Client: The target is Protease synthase and sporulation negative regulatory protein pai 1, from Bacilli.

Target sequence: MALSVKRCNLNDLDQLTEIAIETFVDTFLPNNRQKDIDQYVMNAFNSSKITDEMHNPESSFYFVFYDHELAGYLKINLGTAQTEEMGPDYLEVQRIYVRKKFQGMGIGNVLMERAVKLAQHNKKKKIWLGVWEKNVAAQIFMLNGTLKKPVHTPF

Starting minibinder, 63 residues: LEITPFEDGGTPFVYVAFRLVPEGAPESPEERRDREAFLRILLAAQAAGDVDPEAQRFQLRNR

The two are predicted to dock like this:
């Protein structure tokens, strides 16, 4: 398999910052004004913030490479680094992004499998993510055996 | 599989969690089903552009 996953360290700061900004912008620019994206990027993806996150022993970042080309990244949180107070038995997947060139190749699944292994290694009992209900409404309703289609949402 | 609603600024979010099998333990059919359901939700969230609640709040705030 041409895929490899690497835990980021401080030598990866510039590359990590670049891919985080790139994938966020690629995801949200079509539906948002550039000014609003720039302000969010300044607050959330500046080097000082990412450095602080990398120094937090309860957060970690991982790269995934396809044929030695950086294809995506993963941020996980434990303990008090989690974005909600879920407690010590959980691992949060806070960020999982795949570069547009590499989407549709199962790379998100590879990152998710890494998150599962990390949670098992850290003896966590559950993995969680937070998501806007609208983005996953169809999947949630299928789990309950009730089909409700989102109105006016072309996907 | 746990699906728990929460609100942030009046916007309905959910957290989705699944229970991990301990390292070295066999996975039951129910546990496999829950992990696969979590993966489908993850893929749907990624296809909508984000699994990060902070980024999703950004998208909602700026619409």
């Amino acid at each position: 398999m041409a895929l490899s996953v690497k835990r980021c360290n401080l030598n990866d700061l510039d590359q990590l910052t670049e891919i985080a900004i790139e994938t966020f912008v690629d995801t949200f620019l079509p539906n948002n004004r550039q000014k609003d994206i720039d302000q969010y990027v300044m607050n959330a993806f500046n080097s000082s913030k990412i450095t602080d996150e990398m120094h937090n022993p309860e957060s970690s970042f991982y790269f995934v490479f396809y044929d030695h080309e950086l294809a995506g990244y993963l941020k996980i949180n434990l303990g008090t680094a989690q974005t909600e107070e879920m407690g010590p038995d959980y691992l949060e997947v806070q960020r999982i992004y795949v570069r547009k060139k590499f989407q549709g190749m199962g790379i998100g699944n590879v990152l998710m499998e890494r998150a599962v292994k990390l949670a098992q290694h850290n003896k966590k009992k559950k993995i969680w993510l937070g998501v806007w209900e609208k983005n996953v409404a169809a999947q949630i309703f299928m789990l309950n055996g009730t089909l409700k289609k989102p109105v006016h949402t072309p996907f | 599989l746990e699906i728990t609603p929460f609100e942030d600024g009046g916007t309905p979010f959910v957290y989705v969690a699944f229970r991990l099998v301990p390292e070295g333990a066999p996975e039951s059919p129910e546990e496999r089903r829950d992990r696969e359901a979590f993966l489908r939700i993850l893929l749907a969230a990624q296809a909508a552009g984000d699994v990060d609640p902070e980024a999703q709040r950004f998208q909602l705030r700026n619409r």

What is the site like?

Consultant: It combines an exposed strand with the surrounding helices. The binder's second strand pairs with the target's backbone along Ile127, Leu129 and Val131. Its first helix lies against target Ile96, Met112 and Val136, and its second reaches target Phe24, Phe28 and Tyr40. All structures and binding effects here are computed, not measured, and may be mistaken.

Client: The first step is F58L, in the binder's second helix. What happens?

Consultant: The swap is predicted to be neutral. Phe58 touches target Phe24, Phe28, Asn32, Asp36, Ile37 and Tyr40, while leucine keeps only Tyr40, so the ring's wider reach seems dispensable. The starting design remains the running best.

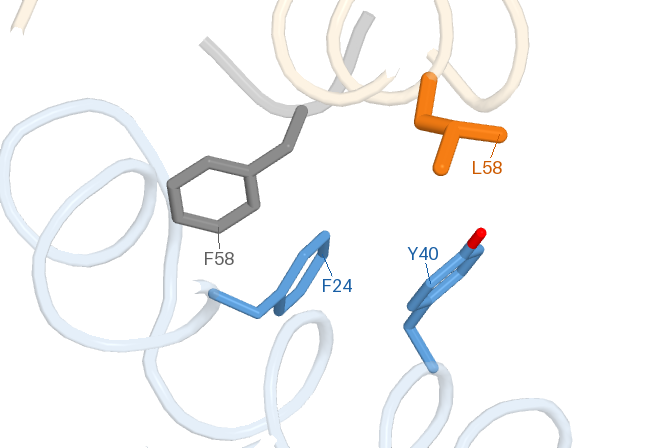
F58L near target Phe24 and Tyr40, with the old side chain gray, the new one orange and target residues blue. These views use one predicted model apiece and draw its polar contacts as dashes; some don't hold up in repeat predictions, and the text doesn't count them.

Client: What about F38I/Q56V, one swap in each helix?

Consultant: Predicted affinity decreases, and the pair is dropped. Binder Phe38 rests against target Met112, Ile127, Trp128 and Leu129, while binder Gln56 hydrogen-bonds to the backbone of target Trp132. Valine cannot make that side-chain bond, and isoleucine is shorter than phenylalanine. Either could matter, but the variant cannot be placed reliably.

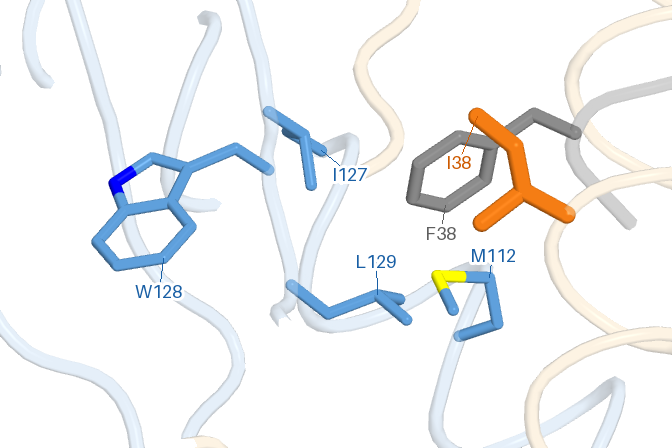
F38I with target Met112, Ile127, Trp128 and Leu129.

Client: And L42F/L43R, in the first helix?

Consultant: This step is expected to help and becomes the running best. Phe42 keeps leucine's contacts with target Ile96 and Leu129 and adds Gly108 and Met112. Arg43 only grazes target Asn109, where Leu43 had no lasting contact. Fuller packing of a hydrophobic patch is a plausible reason, though neither swap is tested alone.

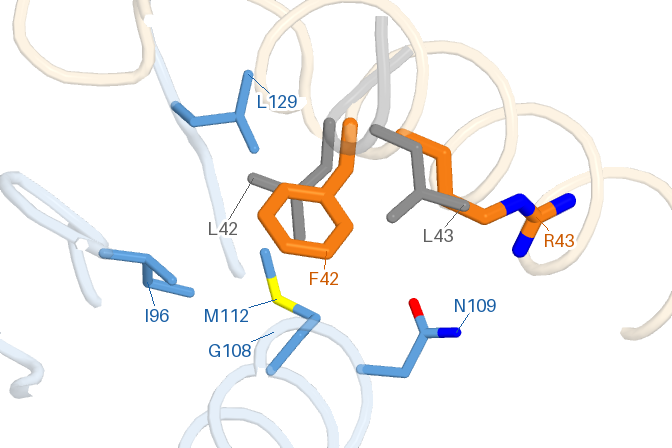
L42F/L43R with target Ile96, Gly108, Asn109, Met112 and Leu129.

Client: What does E2D do in the first strand?

Consultant: Predicted affinity is essentially unchanged, so Glu2 stays. The shorter aspartate gives up a hydrogen bond to target Tyr90 and packing against Lys126, but holds the salt bridge to that lysine. Keeping the charge may be enough.

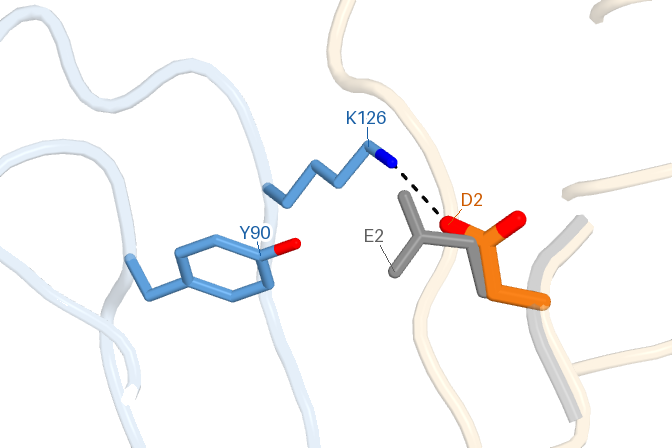
E2D beside target Tyr90 and Lys126.

Client: How does F38N/D50A fare, in the first helix and the loop after it?

Consultant: It is predicted to be strongly deleterious and is set aside. No dependable bound structure emerges, so only the old contacts offer clues. Asparagine puts a small polar group where Phe38 met the hydrophobic target residues Met112 and Leu129. Alanine cannot reproduce Asp50's hydrogen bond to target Asn135. The two effects cannot be separated.

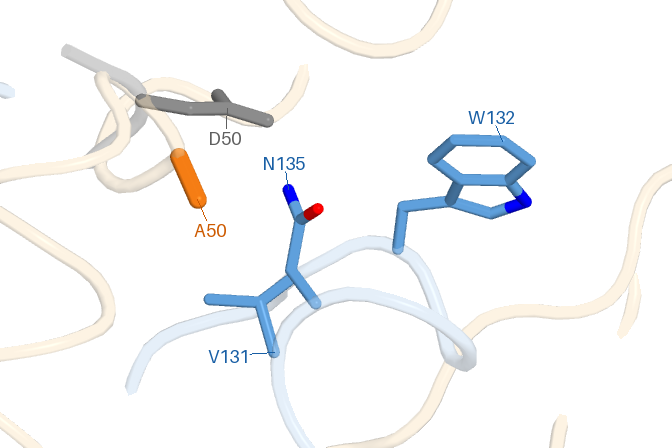
D50A with target Val131, Trp132 and Asn135.

Client: And D52I, in that same loop?

Consultant: Predicted affinity decreases sharply, so Asp52 is retained. Its carboxylate forms a salt bridge with target Arg95 and a hydrogen bond with Tyr97. Isoleucine can supply neither, which probably explains the loss, although the variant's placement is uncertain.

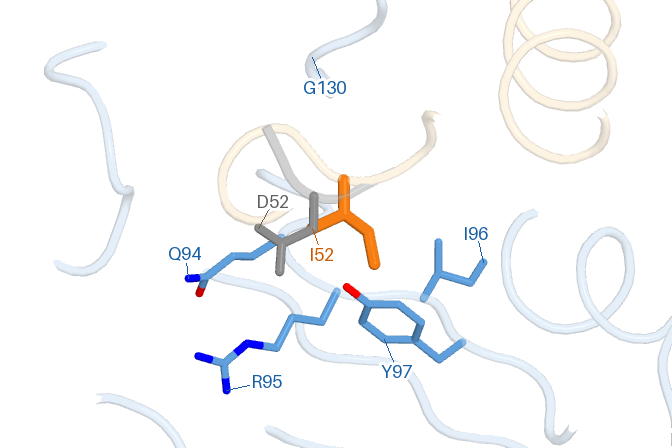
D52I among target Gln94, Arg95, Ile96, Tyr97 and Gly130.

Client: What comes of I41S, in the first helix?

Consultant: That swap is expected to hurt badly and is not kept. Ile41 sits against target Val136, and a small, polar serine would presumably leave that hydrophobic surface poorly covered. The model is too uncertain to say where serine ends up.

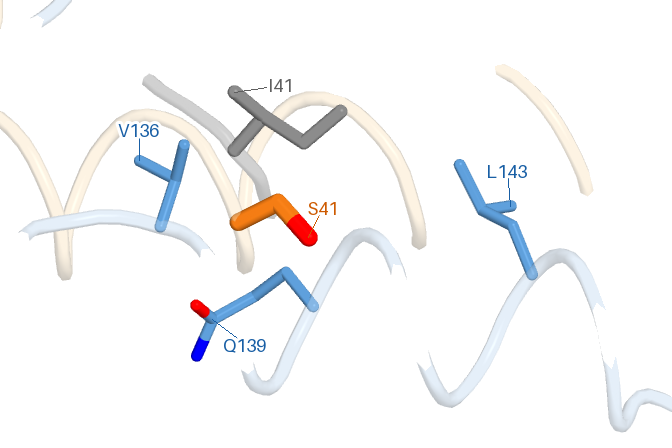
I41S, overlaid on the earlier pose, with target Val136, Gln139 and Leu143.

Client: How about F38Y/R40N, also in that helix?

Consultant: The pair is predicted to be deleterious, leaving the running best as it is. Tyr38 keeps phenylalanine's contacts with target Met112 and Leu129 and adds Ile127. Arg40 brushes target Gln139 and Leu143, and Asn40 only Gln139. These contacts do not explain the decline, though a hydroxyl in hydrophobic surroundings could be costly.

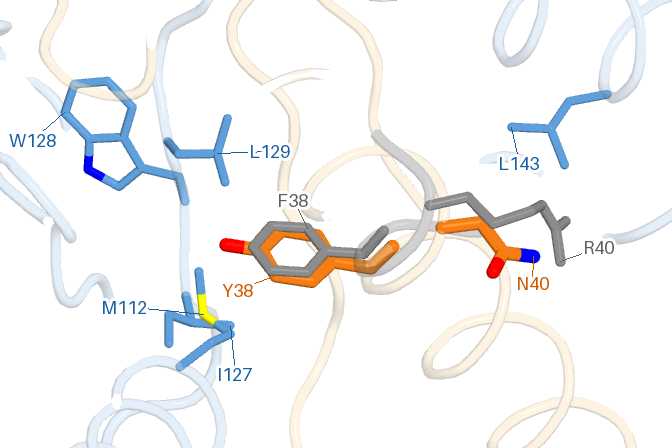
F38Y/R40N with target Met112, Ile127, Trp128, Leu129 and Leu143.

Client: What of L20E/A44I, in the loop after the second strand and in the first helix?

Consultant: Predicted affinity decreases greatly, and both swaps are discarded. Binder Leu20 nestles among target Ala119, Lys125, Lys126 and Ile127, while binder Ala44 meets target Gln139. Glutamate may bury a charge, or isoleucine may crowd a tight spot. With no trustworthy structure for the variant, both remain guesses.

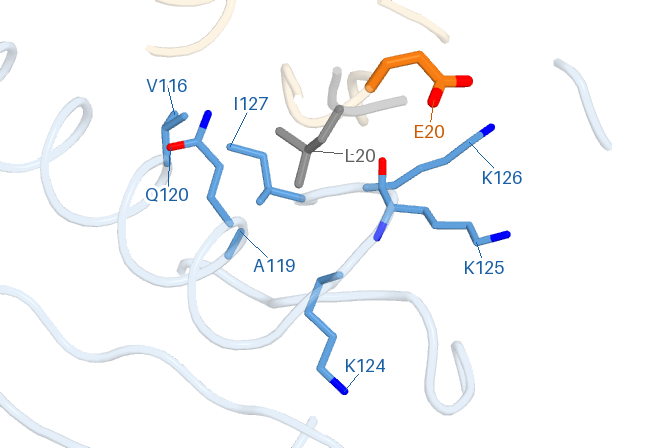
L20E with target Val116, Ala119, Gln120 and Lys124 through Ile127.

Client: And F18L, in the second strand?

Consultant: Predicted affinity increases, and Leu18 joins the running best. It loses the ring's contact with target Val116 but preserves the packing and backbone hydrogen bond with Ile127. Binder Phe38 also regains contact with that isoleucine, so a smaller side chain may let nearby residues settle better.

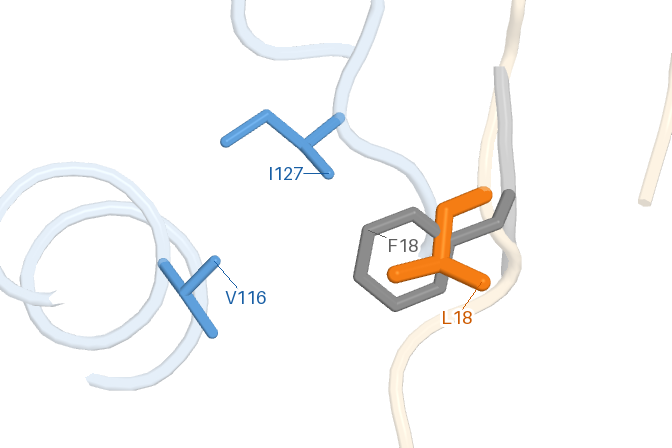
F18L beside target Val116 and Ile127.

Client: What does R33N do in the first helix?

Consultant: It is expected to make no real difference, and Arg33 stays. Neither side chain makes a persistent contact with the target, which fits that result.

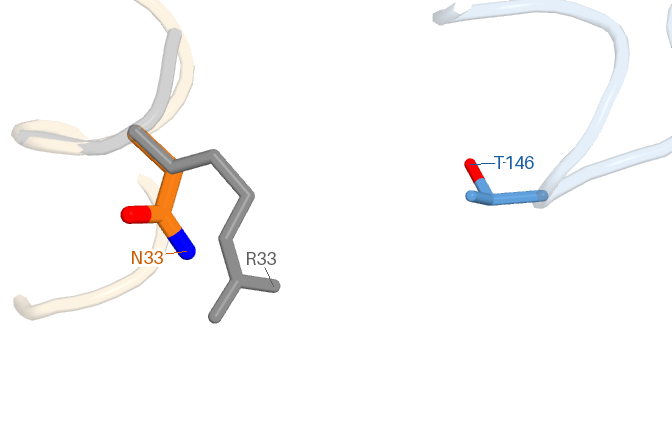
R33N with target Thr146.

Client: How does P53F/A55V fare, in the second helix?

Consultant: This step is predicted to be beneficial, and both swaps carry forward. Phe53 lies against target Gly130, as proline did. Val55 keeps alanine's contacts with target Phe24 and Phe28 and adds Tyr40. Nearby, binder Val51 gains a backbone hydrogen bond with target Ile96, suggesting a better-seated loop. This comparison alone cannot credit either swap.

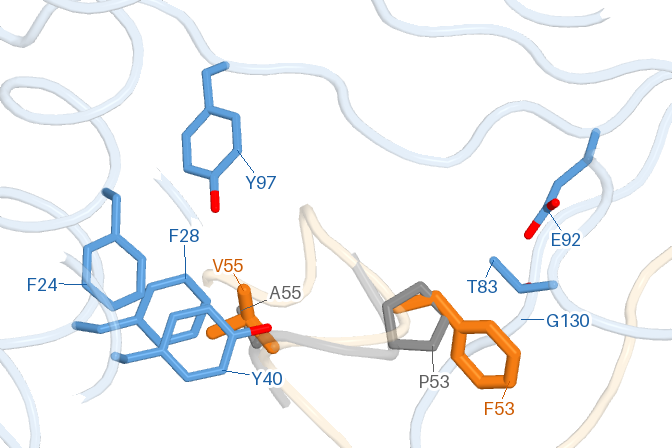
P53F/A55V with target residues including Phe24, Phe28, Tyr40 and Gly130.

Client: What about E23K/L60Y, in a loop and the second helix?

Consultant: Together they are expected to hurt, so neither is adopted. Glu23 touches target His121, whereas lysine finds no stable partner. Tyr60 leans on target Trp132 just as leucine did. The lost loop contact or reversed charge could be responsible, but so could the bulkier tyrosine.

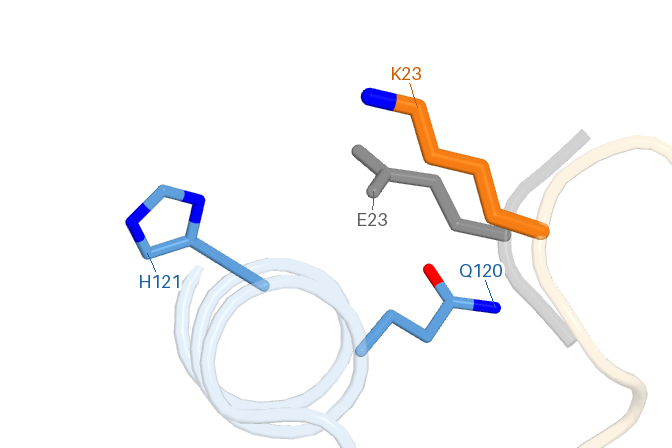
E23K near target Gln120 and His121.

Client: And Q59L, in the second helix?

Consultant: Predicted affinity increases, giving a new running best. Both glutamine and leucine contact target Phe28 and Asn32, so the partners alone do not explain it. Removing a long polar side chain from beside an aromatic ring may be favorable.

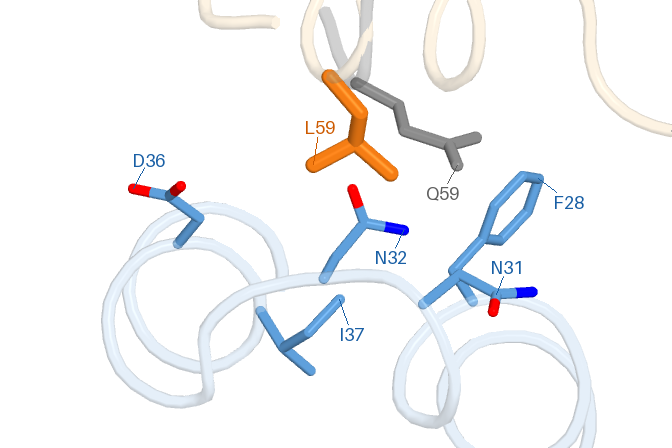
Q59L with target Phe28, Asn31, Asn32, Asp36 and Ile37.

Client: What happens with F53L, at the start of that helix?

Consultant: The prediction is neutral, and Phe53 stays. Leucine still meets target Gly130 while losing Val131, so an aromatic ring does not appear necessary here.

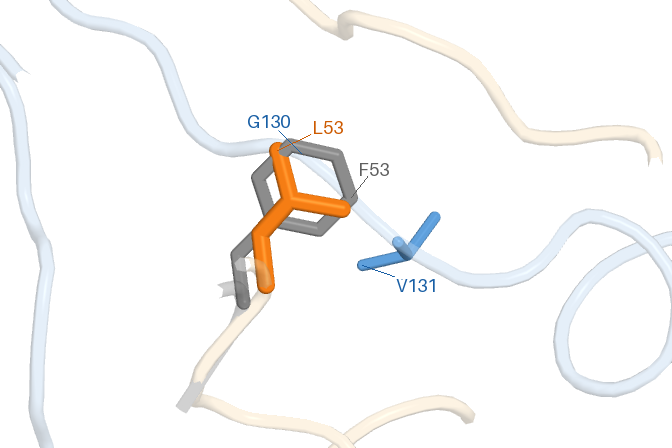
F53L beside target Gly130 and Val131.

Client: How about L59T, further along?

Consultant: Predicted affinity holds about level, and the running best keeps Leu59. Threonine touches the same target residues, Phe28 and Asn32. Since it is partly polar, this position may favor a branched side chain shorter than glutamine more than hydrophobicity as such.

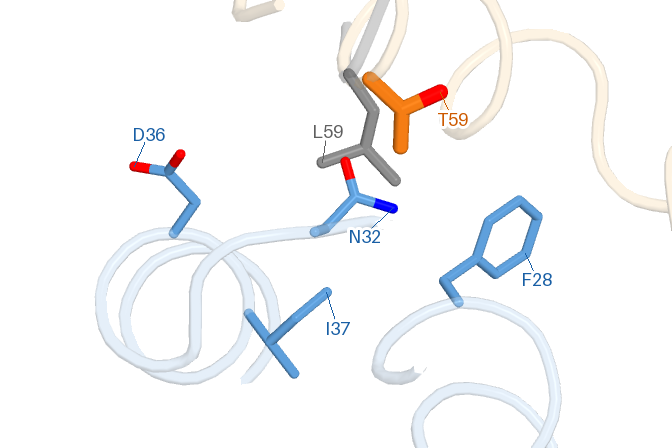
L59T with target Phe28, Asn32, Asp36 and Ile37.

Client: And L39V, in the first helix?

Consultant: It is expected neither to help nor to hurt, so Leu39 remains. Leucine only skims target Met112, and valine has no regular contact, so there seems to be little to lose.

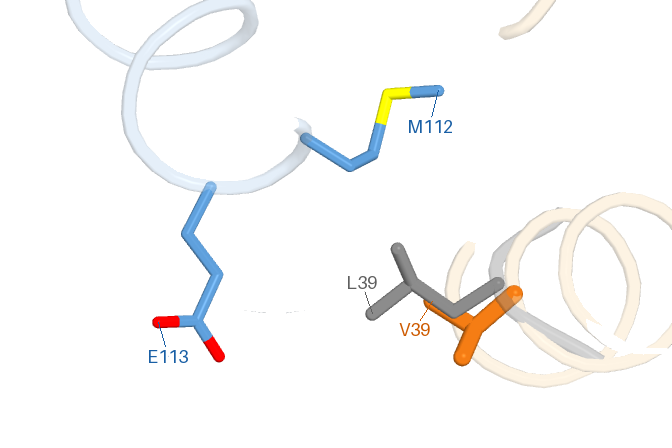
L39V near target Met112 and Glu113.

Client: What does V55A do in the second helix?

Consultant: The return to alanine is predicted to be beneficial and is kept. Ala55 retains valine's contacts with target Phe24, Phe28 and Tyr40, and its backbone gains a hydrogen bond to that tyrosine. Binder Glu54 also trades a hydrogen bond with target Gln94 for one with Thr83. The smaller residue may let the helix sit closer, which suggests that P53F drove the earlier paired gain.

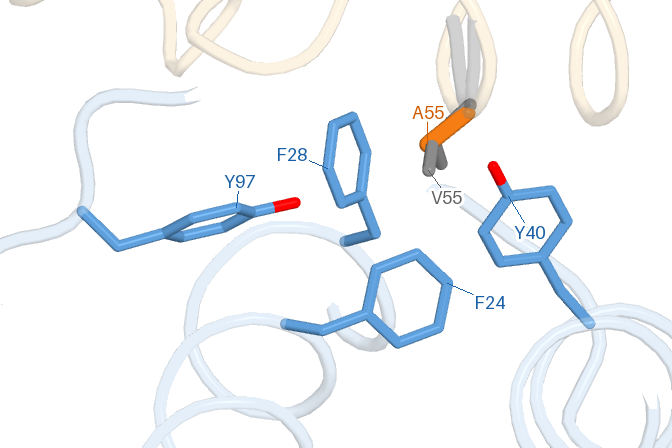
V55A among target Phe24, Phe28, Tyr40 and Tyr97.

Client: Which design comes out best overall?

Consultant: The one carrying F18L/L42F/L43R/P53F/Q59L. Its predicted affinity is far above that of the start, and its interface is modelled with confidence.

Its sequence: LEITPFEDGGTPFVYVALRLVPEGAPESPEERRDREAFLRIFRAAQAAGDVDFEAQRFLLRNR

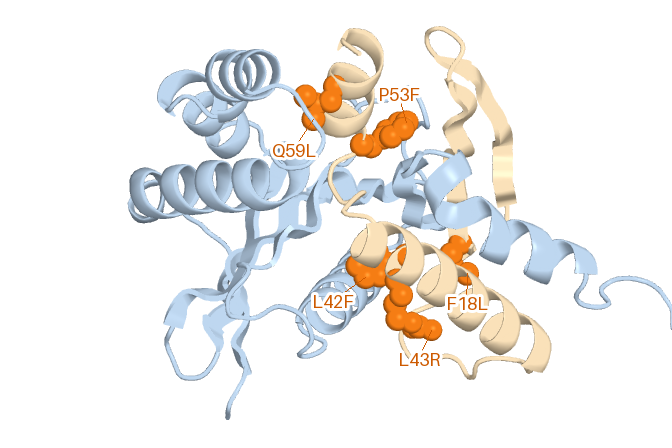
The whole final complex, with the target pale blue, the binder pale orange and side chains that differ from the start as orange spheres.

Client: So what does this target want from a binder?

Consultant: The predictions favor a strand paired with the target's backbone from Lys125 to Glu133, with leucine preferred over phenylalanine at binder position 18. Beside it, they favor a hydrophobic helix face of binder Phe38, Ile41 and Phe42, the last assessed only together with Arg43. Binder Asp52 supplies a polar anchor to target Arg95 and Tyr97. In the binder's second helix, they favor phenylalanine or leucine at 53, a small alanine at 55, and leucine or threonine at 59. Binder positions 2, 33, 39 and 58 tolerate the swaps tried.

The clearest things to avoid in the binder are a small polar residue at 41 and a hydrophobic replacement for Asp52. The predictions also argue against replacing Phe38, putting a charge at 20, enlarging Ala44 or removing Asp50's carboxylate, though that evidence comes only from paired swaps.